# Mutating a nanobody against a HicB-like antitoxin domain

The target is a bacterial HicB-like antitoxin domain-containing protein.

Target sequence: MHYPIIIEWGDERTATGIQIPDIPGAVTAGDTFEEAYDAAIEIAQILLQQMETHGLDIPVPTSVSEHRGNPEFSGKGWGMLTI

Starting nanobody, numbered sequentially along the chain: QVQLVESGGGLVQAGGSLRLSCAASGRRLKYAVRAWFRQAPGKEREFVAAVTWRGSTEYADSVKGRFTISRDNAKNTVFLQMNSLKPEDTAVYYCAANLSASLSGLATGVYYWGQGTQVTVSS

All structures and effects described here came from computation, and none was measured by experiment.

## CDR1 and the target's acidic residues

The first mutant was Arg28→Gly in the binder's CDR1, where the arginine formed a salt bridge with Glu42 on a target helix. With Arg28→Gly present, the binder's predicted hold on the target stayed about the same. Gly28 made no lasting contact, so the bridge apparently contributed little in this sequence. Exposed salt bridges often gain little over leaving both charges in water. The starting design remained the parent sequence.

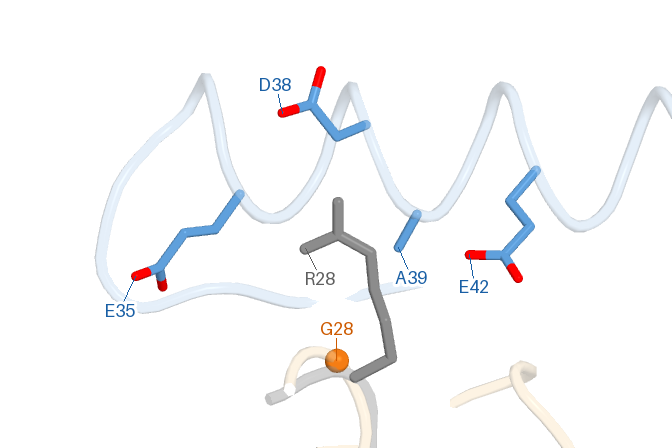
Arg28→Gly near the target's Glu35, Asp38, Ala39 and Glu42, with the old side chain in gray, the new residue in orange and the target in blue. Here and below, any dashes link polar atoms that lie close in one sampled model; some don't hold up in repeat predictions, and the text doesn't count them.

Tyr31→Arg replaced a CDR1 ring that lay against the target's Ala15, Ala29, Gly30 and Asp31 and hydrogen-bonded to Asp31. This mutation was expected to weaken the complex greatly, and it was dropped. The mutant could not be placed reliably on the target. Arginine could in principle pair with an aspartate, but alanine and glycine offer a shallow surface that probably suits a flat ring better than a flexible, charged chain.

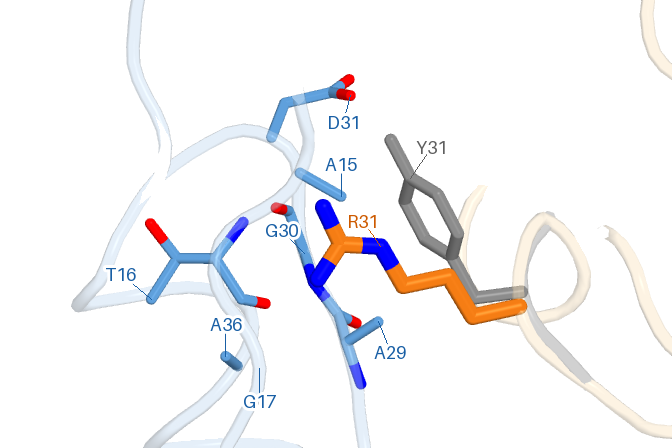
Tyr31→Arg laid onto the earlier design's pose, with target residues including Ala15, Ala29, Gly30 and Asp31.

The binder's Arg27, also in CDR1, paired with the target's Glu35 and was the site of the next mutation. Arg27→Lys left predicted binding essentially unchanged. Lysine formed the same salt bridge, suggesting that either positive group could serve here. The parent sequence kept its arginine.

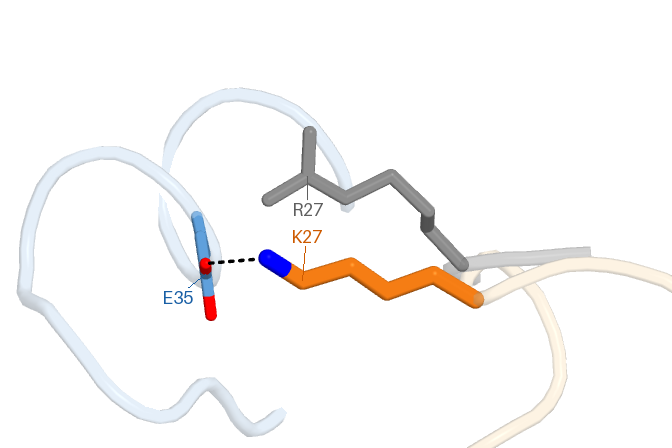
Arg27→Lys beside the target's Glu35.

Tyr31→Met put a flexible, nonpolar chain in place of the ring covering the target's Ala15 and Ala29 to Asp31. In this variant, the modelled interaction was much weaker, so Tyr31 stayed. No dependable binding arrangement emerged. Methionine has neither a flat face nor a hydroxyl, and hydrophobicity alone seemed insufficient.

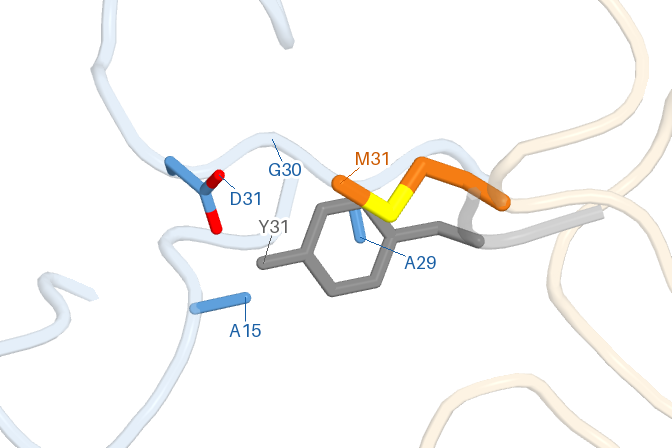
Tyr31→Met with the target's Ala15, Ala29, Gly30 and Asp31.

## The helix around the target's Glu42

Leu99→Asn changed a CDR3 residue that rested against the target's Glu42 and Ile43. With asparagine there, the binder's predicted grip loosened, and the mutation was not kept. The mutant's position on the target was uncertain. Asparagine is close to leucine in size, so the likely problem was putting a polar amide against the hydrocarbon of the target's isoleucine.

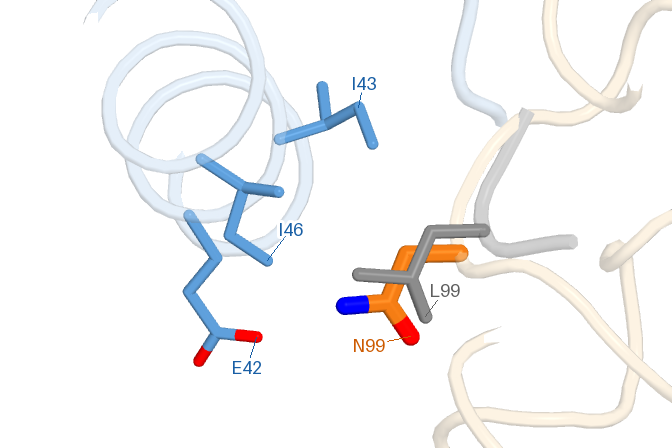
Leu99→Asn near the target's Glu42, Ile43 and Ile46.

Arg28→Asn swapped the binder's partner for the target's Glu42 for a short, neutral side chain. The complex was expected to be about as stable as before. Asn28 had no persistent contact, but the binder's Arg27 picked up a salt bridge to Glu42. The neighboring arginines seemed able to cover for each other at this stage. The parent sequence was unchanged.

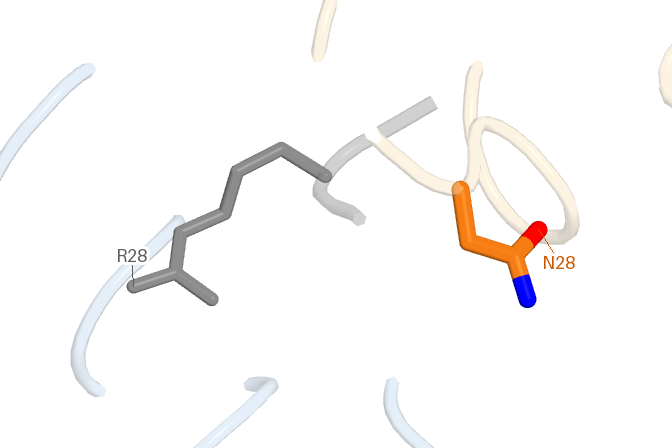
Arg28→Asn with the old binder laid onto the new pose and no target residue close enough to be drawn.

## CDR3 and CDR2 near the target's strand

Ala101→Thr enlarged a CDR3 residue that made a backbone-to-backbone hydrogen bond with the target's Val27 and touched Thr28, both in a strand. The mutation made no real difference to predicted binding and was not adopted. Thr101 kept those contacts, added a hydrogen bond to Val27's backbone and reached the target's Ala29. The binder's Lys30 also settled against the target's Asp31, while its Ser102 lost contact with Val27. A small polar group evidently fitted, though the extra contacts brought no net gain.

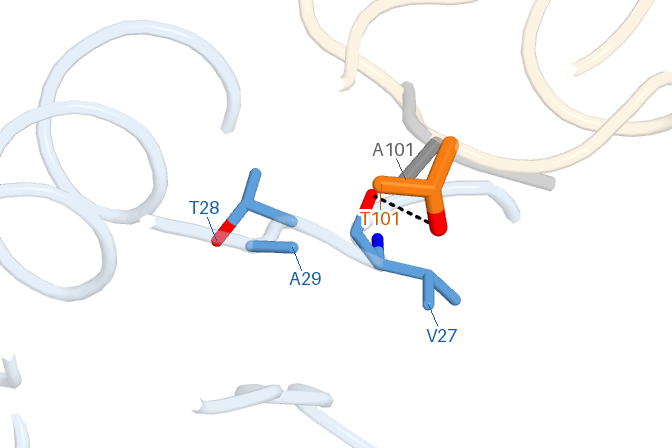
Ala101→Thr beside the target's Val27, Thr28 and Ala29.

Thr52→Asp introduced a negative charge in CDR2, where the threonine had no regular contact with the target. In the Thr52→Asp variant, the predicted interaction was strengthened, and this became the parent sequence. Asp52 did not engage the target either, although the salt bridge to the target's Glu42 passed from the binder's Arg28 to Arg27. The contacts did not explain the gain, which may have come from an effect on loop shape.

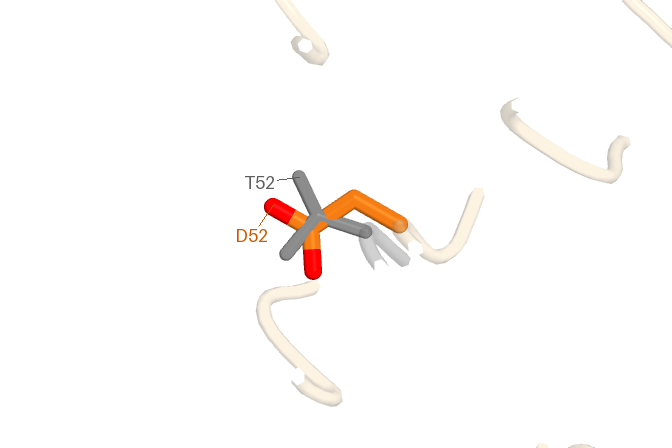
Thr52→Asp, with no target residue near enough to be drawn.

## The middle of CDR1

Tyr31→Pro removed the binder's aromatic cover from the target's Ala15, Ala29 and Gly30, along with the hydrogen bond to Asp31. With proline present, the modelled hold on the target loosened sharply, and the mutation was discarded. No trustworthy pose was found. Proline's ring is small and not aromatic, and it restricts the backbone, so both packing and loop shape may have suffered.

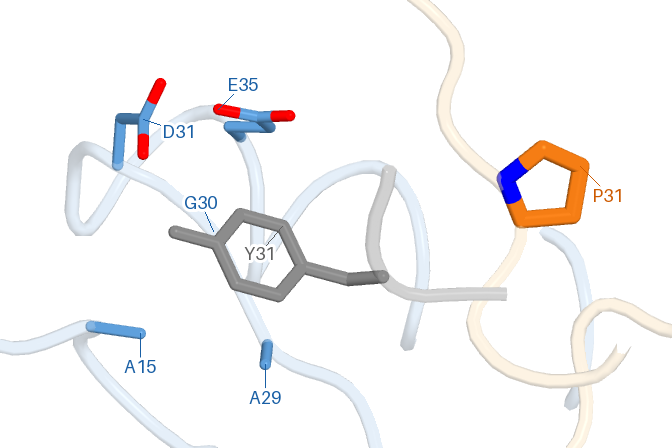
Tyr31→Pro laid onto the earlier design's pose, with the target's Ala15, Ala29, Gly30, Asp31 and Glu35.

Tyr31→His offered a smaller aromatic ring to the same target patch, where tyrosine both packed and hydrogen-bonded. It was expected to weaken the complex, though less severely than the earlier replacements here, and was not carried forward. His31 still lay on the target's Ala15, Ala29 and Gly30 but lost all contact with Asp31. This suggested that a flat ring preserved the packing, while reaching the aspartate took tyrosine's length and hydroxyl.

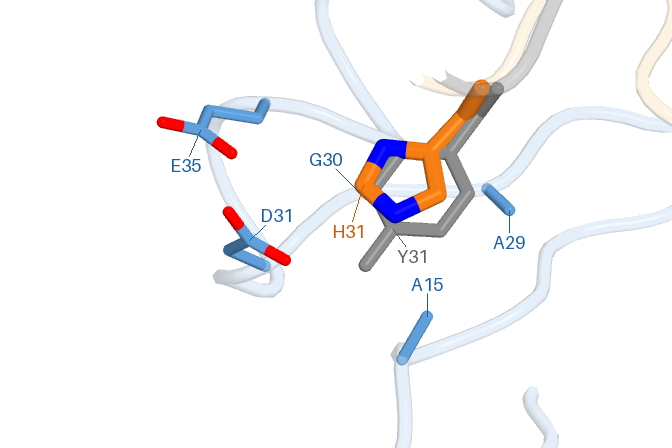
Tyr31→His with the target's Ala15, Ala29, Gly30, Asp31 and Glu35.

Leu29→Ser placed a small polar residue at a CDR1 position that had no consistent target contact. The mutation strengthened predicted binding and joined Asp52 in the parent sequence. Ser29 also stayed clear of the target, but other binder residues shifted. Arg28 took the Glu42 salt bridge back from Arg27 and packed against the target's Ala39, Trp53 reached the target's Ala29, and Tyr112 lost its hydrogen bond to Glu42. Removing the bulky leucine may have let CDR1 seat itself better.

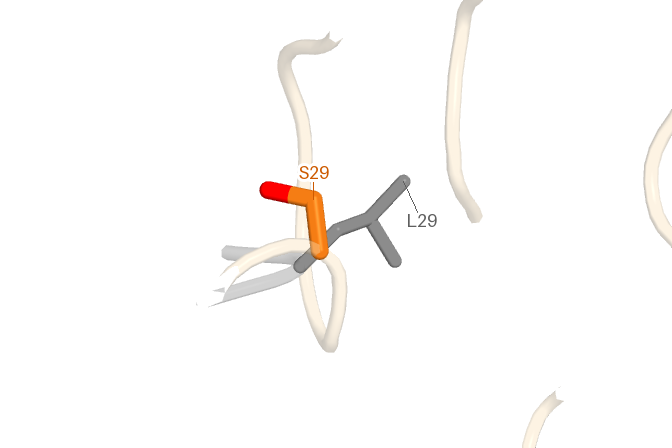
Leu29→Ser, with no target residue within drawing range.

## CDR3 and CDR1 across the strand and helix

Ala101→Leu added a larger hydrophobic group where the binder's backbone paired with the target's Val27 and its methyl touched Thr28. In this variant, the computed interaction was greatly weakened, so alanine stayed. The mutant had no convincing placement on the target. Since threonine had been tolerated, the likely limit was size: backbone hydrogen bonds need the chains close together, and leucine may have held them apart.

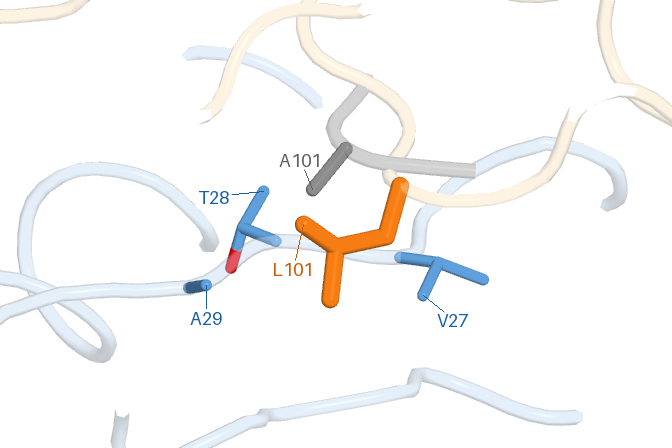
Ala101→Leu near the target's Val27, Thr28 and Ala29.

Arg28→Lys kept the charge of a binder residue that now packed on the target's Ala39 as well as pairing with Glu42. With lysine in place, the predicted hold loosened, and Arg28 was retained. Lys28 still bridged to Glu42, but lay against the target's Asp38 and Glu42 instead of Ala39. The binder's Arg27 paired with the target's Glu35 and Tyr112 regained its bond to Glu42, while Trp53 left the target's Ala29. Glycine and asparagine had been harmless here in the starting design, so arginine's particular fit may have mattered only after the mutations at binder positions 52 and 29.

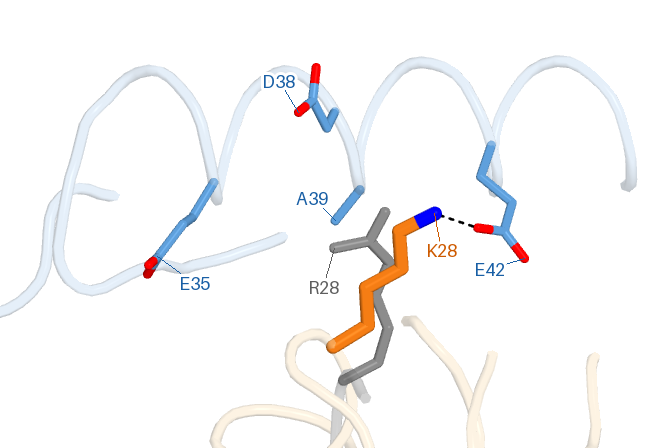
Arg28→Lys among the target's Glu35, Asp38, Ala39 and Glu42.

Tyr31→Leu tested a branched aliphatic side chain where the binder's ring met the target's Ala15 and Ala29 to Asp31. The complex was expected to be far weaker, and the parent sequence stood. The binding mode was again unresolved. Like methionine, leucine is hydrophobic but probably could not reproduce the flat packing, and its side chain cannot hydrogen-bond.

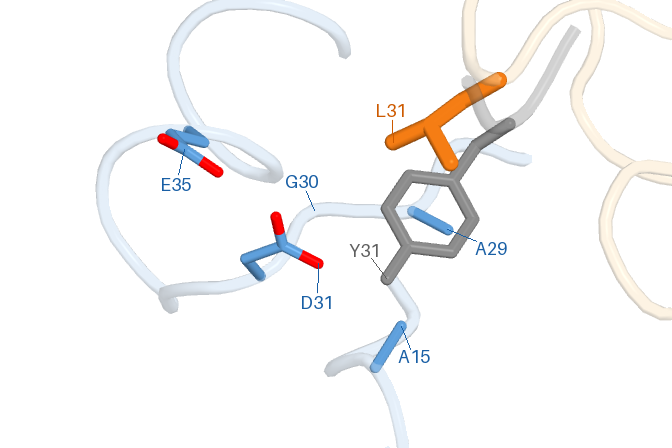
Tyr31→Leu with the target's Ala15, Ala29, Gly30, Asp31 and Glu35.

Ser102→Trp put a large ring system in CDR3, where serine touched the target's Val27. The mutation greatly weakened predicted binding and was left out. Trp102 contacted the target's Gly17 as well as Val27. The binder's Ala101, Thr108 and Arg27 also gained contacts with the target's Ala29, Pro24 and Glu42, respectively. However, the binder's Ser100 lost its hydrogen bond to Val27's backbone, Leu99 came off Glu42, and Thr108 came off the target's Leu47. The bulky ring probably displaced CDR3, costing more than the new contacts returned.

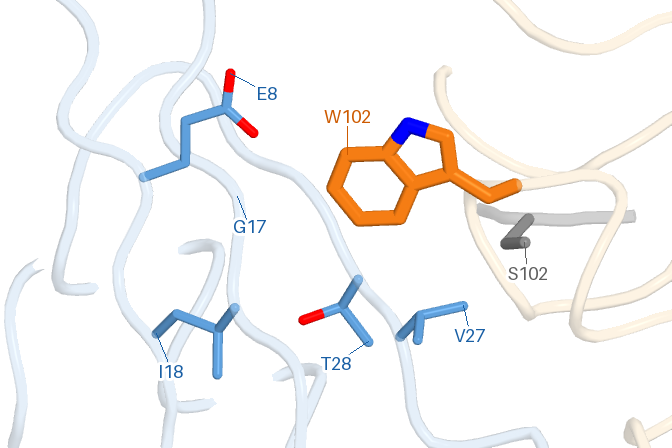
Ser102→Trp with the target's Glu8, Gly17, Ile18, Val27 and Thr28.

## CDR2 beside the target's Ala15 and Ala29

Trp53→Tyr reduced the size of a CDR2 aromatic that rested on the target's Ala15 and Ala29. In the Trp53→Tyr variant, the modelled interaction was strengthened, and the mutation was kept. Tyr53 touched only Ala29. In CDR3, the backbone of Thr108 regained a hydrogen bond to the target's Gln50, while Val110 lost contact with the target's Leu47. The smaller ring may have let the binder settle differently, but the contacts gave no clear explanation.

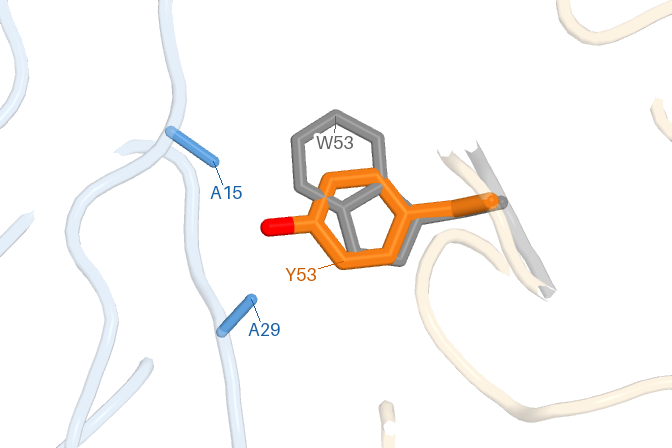
Trp53→Tyr beside the target's Ala15 and Ala29.

## The resulting interface and what the target favors

The best design carried Leu29→Ser + Thr52→Asp + Trp53→Tyr. Its predicted binding was far better than that of the starting nanobody, although the modelled interface was only moderately certain.

Final sequence: QVQLVESGGGLVQAGGSLRLSCAASGRRSKYAVRAWFRQAPGKEREFVAAVDYRGSTEYADSVKGRFTISRDNAKNTVFLQMNSLKPEDTAVYYCAANLSASLSGLATGVYYWGQGTQVTVSS

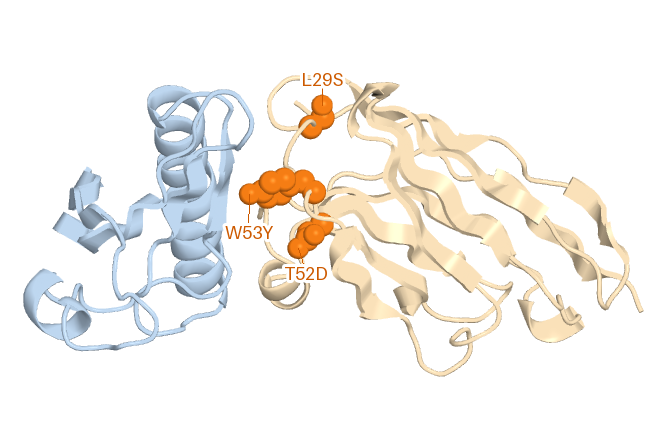
The whole final complex, with the target in pale blue, the binder in pale orange and the mutated side chains as orange spheres.

The predictions favored tyrosine at binder position 31, lying over the target's Ala15, Ala29 and Gly30 and hydrogen-bonding to Asp31. Histidine was a partial substitute, and every non-aromatic replacement tried fared much worse. In CDR3, they favored small residues at 101 and 102, where the loop ran close to the target's strand and Ser100 and Ala101 bonded to its backbone. Against the helix, hydrophobic Leu99 was preferred to asparagine. Thr108 and Val110 covered the target's Leu47 and Ile46, but were never varied.

The target's acidic residues were met by positive binder side chains, with Arg28 at Glu42 and the untested Lys30 at Asp31. Arg28 was dispensable at first but later preferred to lysine. The models also favored tyrosine over tryptophan at binder position 53, and Ser29 and Asp52 just outside the contact surface. What they disfavored was losing Tyr31, making position 99 polar, or adding bulk at 101 or 102.